# A nanobody at the surface of a signal recognition particle protein

The starting design was a 122-residue nanobody that sat against the helices of its target mainly through two loops, CDR2 and CDR3. The target was a signal recognition particle protein from Hyphomicrobiales, or possibly one domain of it.

Target sequence: MADTNYDLAESLGNLIAAEEFCDLSYNQDAIASFIEQKVPADDLEFVNSLDTDILYASDQLSEMSGSRKTAFCTQIKRTAKHYGFSK

Starting nanobody: QVQLVESGGGSVQPGESLRLSCQASGRLSSLNAVAWYRQAPGKQRELVARINSYGRIIYGDSAWGRFTISRDNTRNTVYLQMTSLNVEDTAVYYCNGRRLNPQHIDDWDDYWGRGTQVTVSS

Predicted starting complex, target first:
Amino acid sequence: MADTNYDLAESLGNLIAAEEFCDLSYNQDAIASFIEQKVPADDLEFVNSLDTDILYASDQLSEMSGSRKTAFCTQIKRTAKHYGFSK
Amino acid sequence: QVQLVESGGGSVQPGESLRLSCQASGRLSSLNAVAWYRQAPGKQRELVARINSYGRIIYGDSAWGRFTISRDNTRNTVYLQMTSLNVEDTAVYYCNGRRLNPQHIDDWDDYWGRGTQVTVSS
């Protein structure tokens, strides 16, 4: 059983949770390719950890508004573009 | 730029408790996650417990039900409360801090303390 990379799950989870919050629409094939490249096929816990991180991040984002949300989403857009998740 | 210093290790008898502390030199809130790892002689380092900035906790199999991780940002300290210790818990315990990079989600800063020895013997 492969060791789960909890830091990667958290980082990716934060980016995925921001999709709806920042009014983005990610390329699903790009996300799949990222996971295939970075996550060992025998790591059976990664997706469960990722799901949990998405949920927690979504909850935290709901408390963000105004200029803080604008700054945050500006960074998210740059990051998502860098990984090909968005145009 | 973050230094992590563990304390609270020592020698105890089976069944006793210890509380480990990990104090950060910078702001603890600047770290996305803080974890305790341990390494016994001849074994690979293993995760004991991890707590992130919004309070999500993950326990390793060896710690489940017996150990509790907690974070005090005002004291810049993360704790590991260990109870019902047994000889198999003998190891060097390391504090680890992780700062995630929002621009490069597969790249991060990694900070380790020097470790604190926990010895459980009868």
């Amino acid at each position: 059983m492969a060791d789960t990379n909890y830091d990667l799950a958290e980082s990716l989870g934060n980016l995925i949770a921001a999709e709806e919050f920042c009014d983005l629409s990610y390329n699903q094939d790009a996300i799949a390719s990222f996971i295939e490249q970075k996550v060992p096929a025998d790591d059976l816990e990664f997706v469960n950890s990722l799901d949990t991180d998405i949920l927690y991040a979504s909850d935290q984002l709901s408390e963000m508004s105004g200029s803080r949300k604008t700054a945050f989403c500006t960074q998210i857009k740059r990051t998502a573009k860098h990984y090909g998740f968005s145009k | 730029q973050v230094q992590l210093v563990e304390s609270g290790g020592g020698s105890v008898q089976p069944g006793e408790s210890l509380r480990l502390s990990c104090q950060a030199s910078g702001r603890l809130s600047s770290l996305n996650a803080v974890a305790w790892y341990r390494q016994a002689p001849g074994k690979q380092r293993e995760l004991v417990a991890r707590i992130n900035s919004y309070g999500r906790i993950i326990y390793g199999d060896s710690a489940w039900g017996r150990f509790t991780i907690s974070r005090d940002n005002t004291r810049n300290t993360v704790y590991l409360q260990m109870t019902s210790l047994n000889v198999e818990d003998t190891a060097v315990y390391y504090c680890n801090g992780r700062r995630l990079n929002p621009q490069h989600i597969d790249d991060w800063d990694d900070y380790w303390g020097r470790g604190t020895q926990v010895t459980v013997s009868s």

Residues are numbered sequentially along each chain, without an antibody scheme. The binder's Arg50, Arg56 and Arg98 formed salt bridges with an acidic surface made of target Asp7, Glu10 and Asp53. In CDR3, Ile105 lay among largely nonpolar target side chains, and Asp106 paired with target Lys38.

All structures here were modeled, so every effect on binding is a prediction rather than a measurement. Each round was compared with the parent, the best design up to that point.

## The CDR3 and CDR2 loops

Round 1 made H104W+W108S. Binder His104 had only grazed target His82 and Tyr83, as Trp108 had target Asn5. The predicted binding call was no change, and the parent stayed. Trp104 rested against His82 and Tyr83 while Ser108 made no lasting contact, so the extra packing brought no evident net benefit.

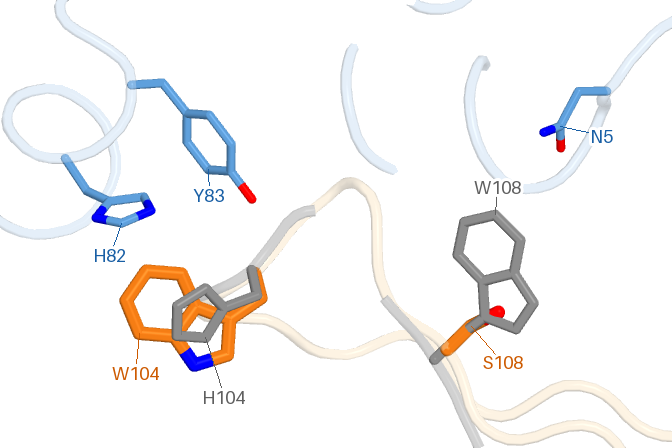
H104W+W108S near target Asn5, His82 and Tyr83, with old side chains gray, new ones orange and target residues blue. Each close-up shows one of several predicted models, with close polar atoms joined by dashes; only those that persist from model to model count as bonds in the text.

Round 2, I105L, changed the isoleucine lying against target Ser11, Leu12, Phe34 and Tyr83. Afterward, the binder was predicted to bind about as before, and the mutation was dropped. Leucine traded Leu12 for target Leu15 and kept a backbone hydrogen bond to Tyr83, suggesting that either isomer could fill this space.

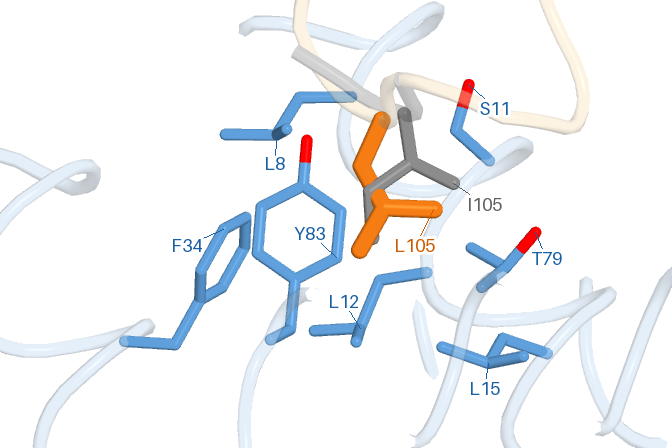
I105L among target Ser11, Leu12, Leu15, Phe34 and Tyr83.

Round 3, S53H, replaced a serine that only brushed target Glu10. The binder's modeled hold was essentially unchanged, so serine stayed. Histidine likewise scarcely reached Glu10, which probably left it little to contribute.

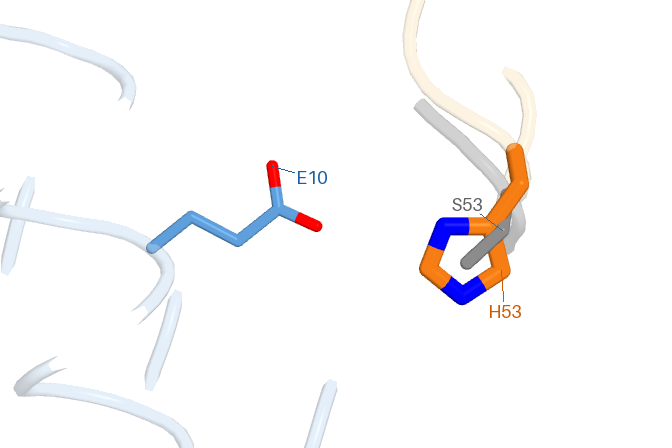
S53H beside target Glu10.

Round 4, Y54L, removed a tyrosine that hydrogen-bonded to target Asn14 and leaned on Tyr56, Ala57 and Gln60. The mutation improved predicted binding and entered the parent. Leucine kept contact with target Tyr56 and Gln60 but lost the hydrogen bond. A smaller nonpolar group may have fitted more comfortably, though the contacts alone did not explain the gain.

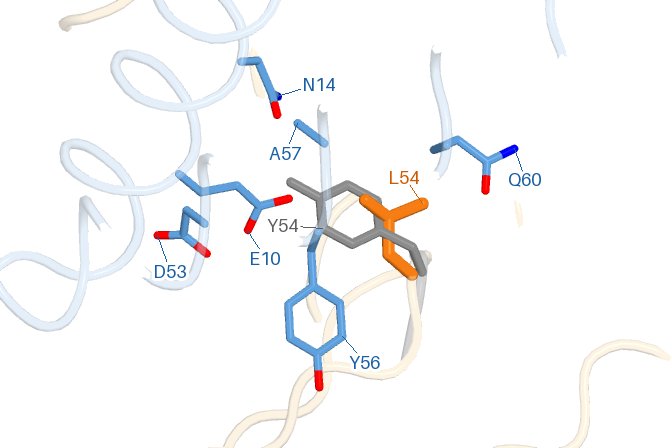
Y54L near target Asn14, Tyr56, Ala57 and Gln60.

## Around target Lys38 and Glu10

Round 5, D106P, replaced the aspartate that paired with target Lys38 and hydrogen-bonded to Tyr83. The variant was predicted to be strongly affinity-lowering and was discarded. No reliable bound arrangement emerged. Proline removes the charge and restricts the backbone, and either could have unsettled the loop.

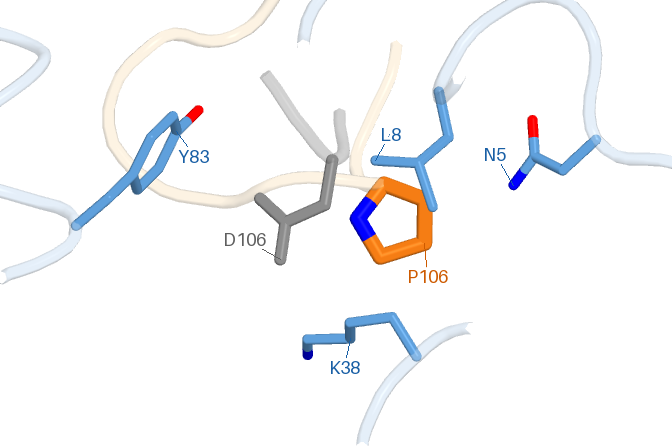
D106P near target Lys38 and Tyr83.

Round 6, N32Y, enlarged a CDR1 residue in faint contact with target Glu10. The computed binding call was a large loss, so asparagine stayed. Tyrosine pressed against target Asp7 and Glu10, while binder Leu100 lost Glu10 and binder Arg56 lost part of its contact with target Ser49. Although other contacts formed, the ring may have crowded its neighbors.

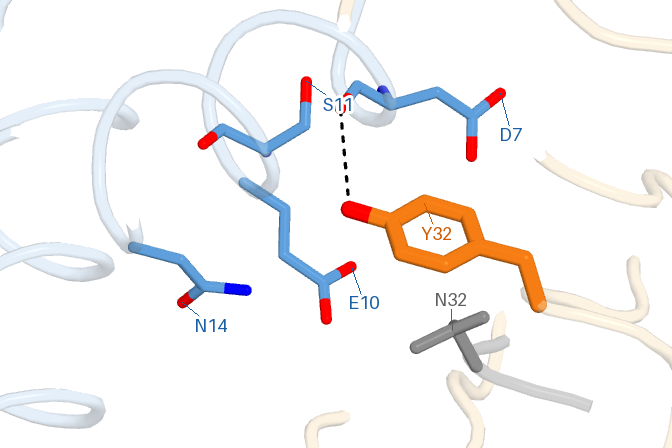
N32Y beside target Asp7, Glu10, Ser11 and Asn14.

Round 7, D106N, returned to the aspartate facing target Lys38 and Tyr83. After this mutation, the binder was expected to bind more loosely, and the parent stood. Asparagine kept the hydrogen bond to Tyr83 but lost the salt bridge and the packing. Because the two side chains are similar in size, the comparison pointed to charge.

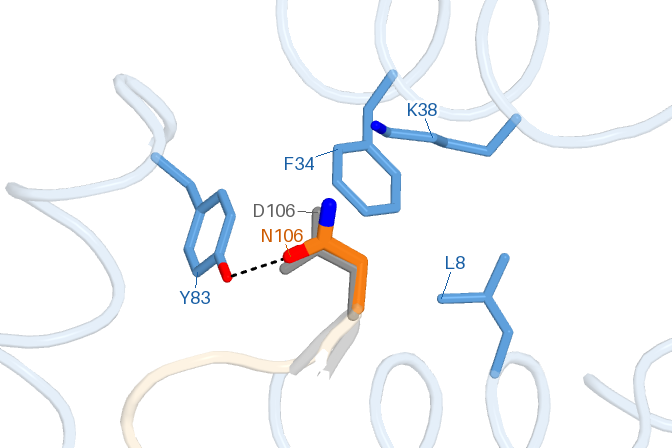
D106N near target Phe34, Lys38 and Tyr83.

## The arginines facing the acidic surface

Round 8 made R50P+L100V. Binder Arg50 had bridged to target Asp7 and Glu10 and touched Tyr6, while binder Leu100 had covered target Asp7, Glu10 and Ser11. With this pair, the predicted hold loosened greatly, and neither mutation was kept. The variant could not be placed with confidence. Lost charge, a proline-distorted strand or valine's shorter reach could each have contributed.

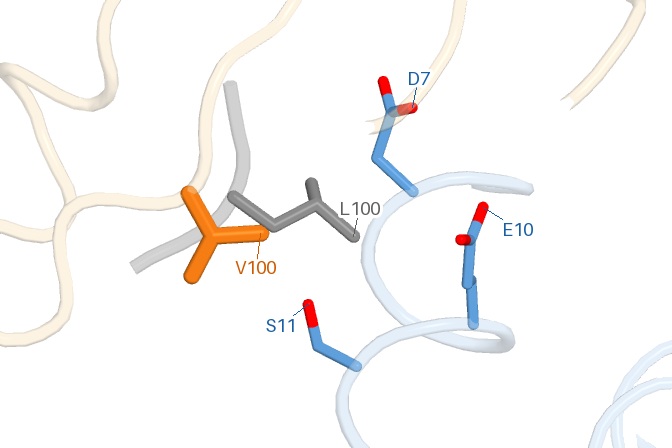
L100V laid onto the parent's pose, near target Asp7, Glu10 and Ser11.

Round 9 made R56Y+H104W. Binder Arg56 had paired with target Asp53, hydrogen-bonded to Ser49 and lain along Thr52 and Tyr56; binder His104 had touched target His82. The pair sharply weakened predicted binding and was dropped. The new tyrosine retained only the packing on target Thr52 and Tyr56, while Trp104 added target Tyr83. Since round 1 had tolerated H104W, losing arginine's polar contacts seemed the likelier cause, though it was not isolated.

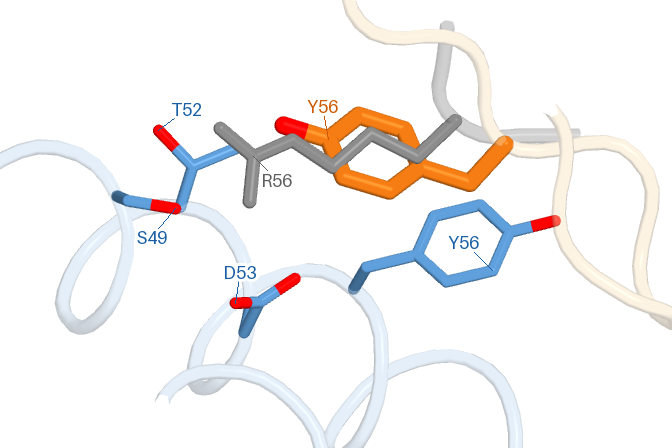
R56Y beside target Ser49, Thr52, Asp53 and Tyr56.

Round 10, R56P+R98I, replaced the arginines paired with target Asp53 and Asp7, respectively. The variant was computed to be strongly affinity-lowering, leaving the parent in place. It had no dependable binding pose, plausibly because both positive charges were gone, although proline may also have bent CDR2.

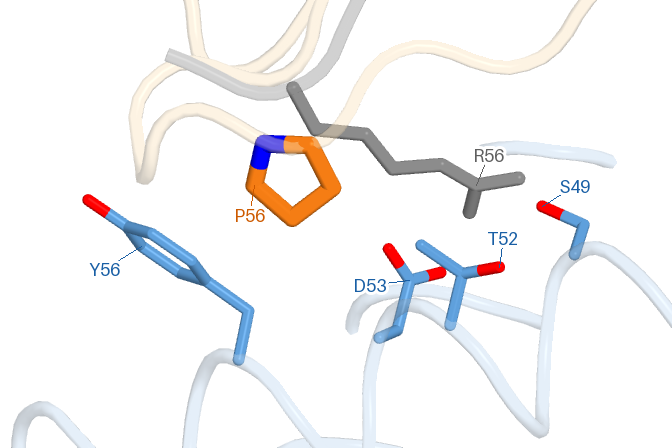
R56P near target Ser49, Thr52, Asp53 and Tyr56.

## The target's first and last helices

Round 11 made H104Y+D106E, changing the histidine against target His82 and the aspartate against target Lys38 and Tyr83. The predicted binding call was a gain, and both mutations joined the parent. Tyr104 stayed on His82, while Glu106 preserved the salt bridge and hydrogen bond and also reached target Phe34. Binder Gln103 gained hydrogen bonds to target Thr79. A longer acid may have fitted better, but the credit belonged to the pair.

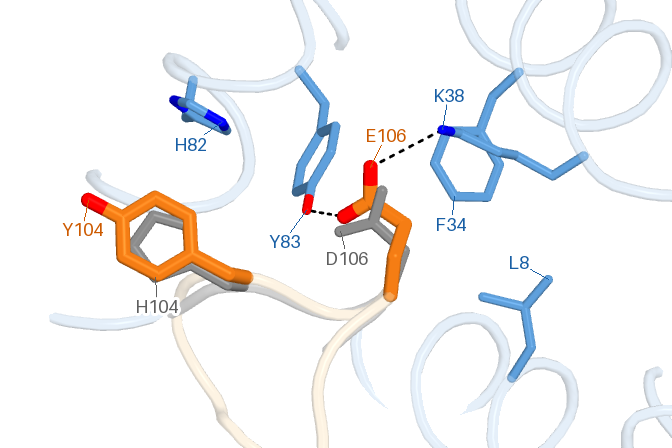
H104Y+D106E near target Phe34, Lys38, His82 and Tyr83.

Round 12, R50K, exchanged the arginine contacting target Tyr6, Asp7 and Glu10. Afterward, the binder was predicted to bind tighter, and this variant became the parent. Lysine still touched Tyr6 but bridged to target Asp3 and Asp7, while binder Asn32 took up a hydrogen bond to Glu10. Keeping the charge while redistributing its partners apparently outweighed contacts lost elsewhere.

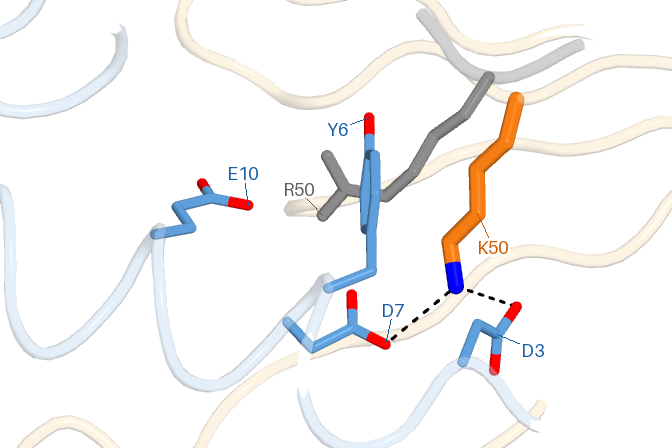
R50K among target Asp3, Tyr6, Asp7 and Glu10.

Round 13 made R98H+Q103L. Binder Arg98 had by now bridged to target Asp3 and Asp7, and binder Gln103 had hydrogen-bonded to target Gln75 and Thr79. The modeled hold loosened, and the pair was set aside. Histidine offered Asp7 a hydrogen bond but no salt bridge, and leucine only skimmed the surface. Either loss of polar contacts could have mattered.

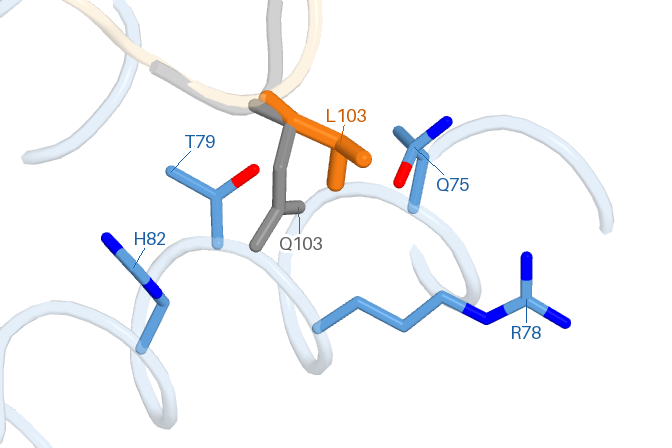
Q103L near target Gln75, Arg78 and Thr79.

Round 14 made P102M+I105L. Binder Pro102 had contacted target Gln75 and Thr79, and binder Ile105 had met target Leu8, Ser11, Phe34 and Tyr83. The pair weakened predicted binding and was not kept. Methionine reached target Phe72 and leucine sat as in round 2, but binder Gln103 lost some hydrogen bonds. Proline may have held the loop in shape, since I105L alone had been neutral, albeit in an earlier parent.

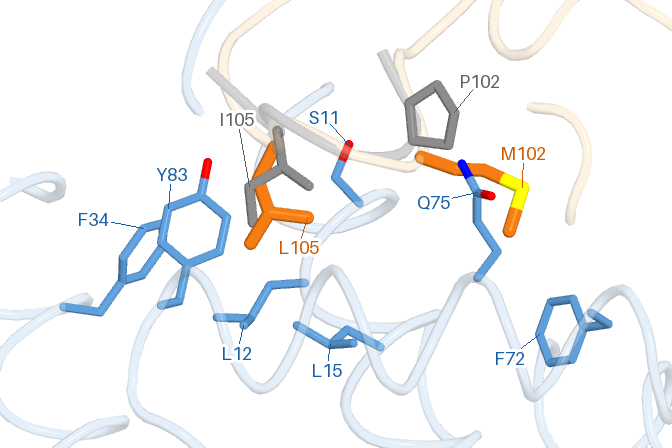
P102M+I105L near target Leu15, Phe34, Phe72, Gln75 and Tyr83.

Round 15, L100T, shortened the leucine resting on target Asp7 and Glu10. The variant was predicted to be affinity-preserving, and the parent remained. Threonine only grazed target Ser11, while binder Ser53 and Gln103 gained hydrogen bonds. Either these compensated, or leucine's packing on an acidic surface had been worth little.

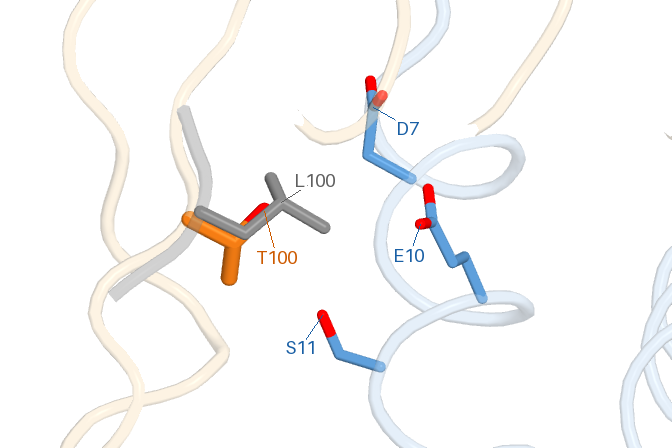
L100T beside target Asp7, Glu10 and Ser11.

## The pocket at target Phe34

Round 16 made L54I+I105A. Binder Leu54 had lain against target Glu10, Asp53, Tyr56 and Ala57, and binder Ile105 had occupied the pocket by target Phe34. The computed binding call was a large loss, and both mutations were dropped. No convincing complex formed. Alanine may have left a cavity, and isoleucine's branch near the backbone may have suited position 54 poorly.

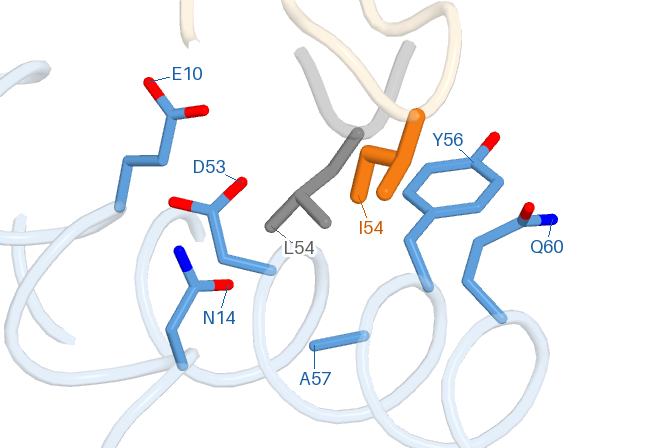
L54I near target Glu10, Asp53, Tyr56 and Ala57.

Round 17, I105Y, put an aromatic ring where isoleucine met target Leu8, Ser11, Phe34 and Tyr83. After it, the binder was expected to bind far more loosely, so isoleucine stayed. The variant's placement was uncertain, perhaps because tyrosine was too bulky for the pocket.

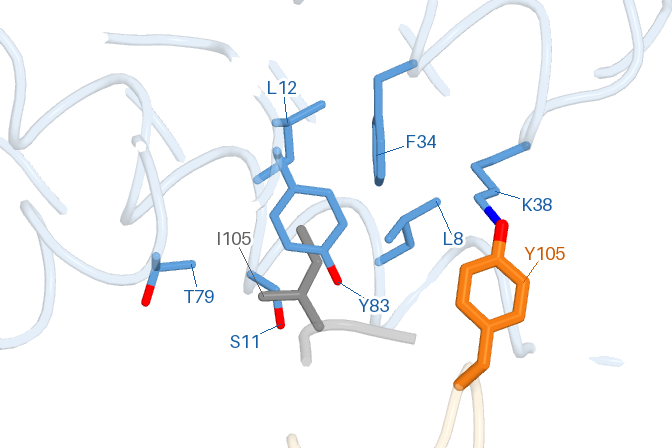
I105Y laid onto the parent's pose, among target Leu8, Ser11, Phe34 and Tyr83.

Round 18, K50N+I105V, changed that same isoleucine and the lysine bridging target Asp3 and Asp7. The predicted hold loosened greatly, and the parent was retained. Valine still sat against target Phe34 and Tyr83, but Asn50 made no stable contact, and binder Asn32 let go of target Glu10. The missing charge was a plausible cause, although valine was never tested alone.

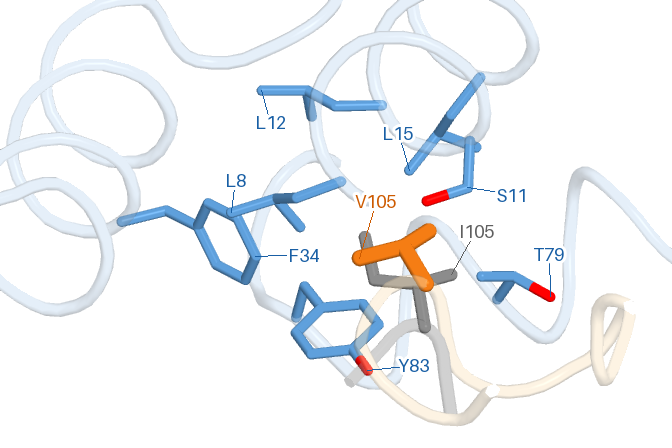
I105V among target Ser11, Leu15, Phe34 and Tyr83.

## The whole interface

The best design came from round 12 and carried R50K+Y54L+H104Y+D106E. It was predicted to bind far better than the start, with a confidently modeled interface.

Final nanobody: QVQLVESGGGSVQPGESLRLSCQASGRLSSLNAVAWYRQAPGKQRELVAKINSLGRIIYGDSAWGRFTISRDNTRNTVYLQMTSLNVEDTAVYYCNGRRLNPQYIEDWDDYWGRGTQVTVSS

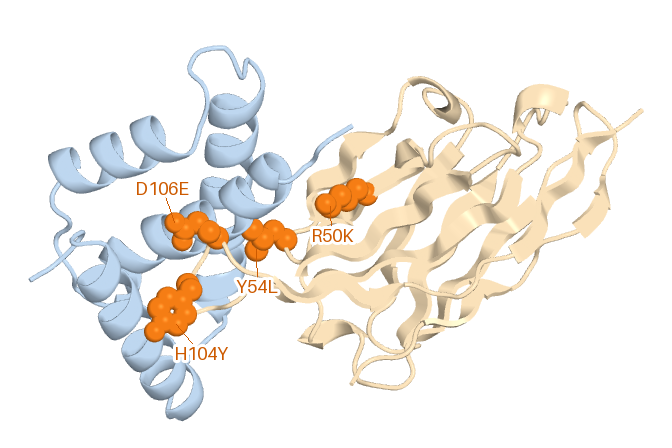
The final complex, with the target pale blue, the binder pale orange and the side chains that differ from the start as orange spheres.

The predictions favored positive side chains facing the target's acidic surface: lysine at binder position 50 and arginine at 98 for target Asp3 and Asp7, and arginine at 56 for target Asp53. Opposite target Lys38, they favored an acid at 106, with the best result from glutamate alongside Tyr104. The binder's nonpolar contacts did best at moderate size, with leucine at 54 and isoleucine at 105, where leucine alone was also tolerated. Keeping Pro102 and Gln103 appeared useful, though that evidence came from paired mutations, while positions 53 and 100 allowed some variation.

The predictions argued against neutralizing those charges, placing tyrosine at binder positions 32 or 105, and introducing proline at the salt-bridging sites. Extra contacts alone were a poor guide to predicted binding, which seemed to depend more on matching charge and size to each site.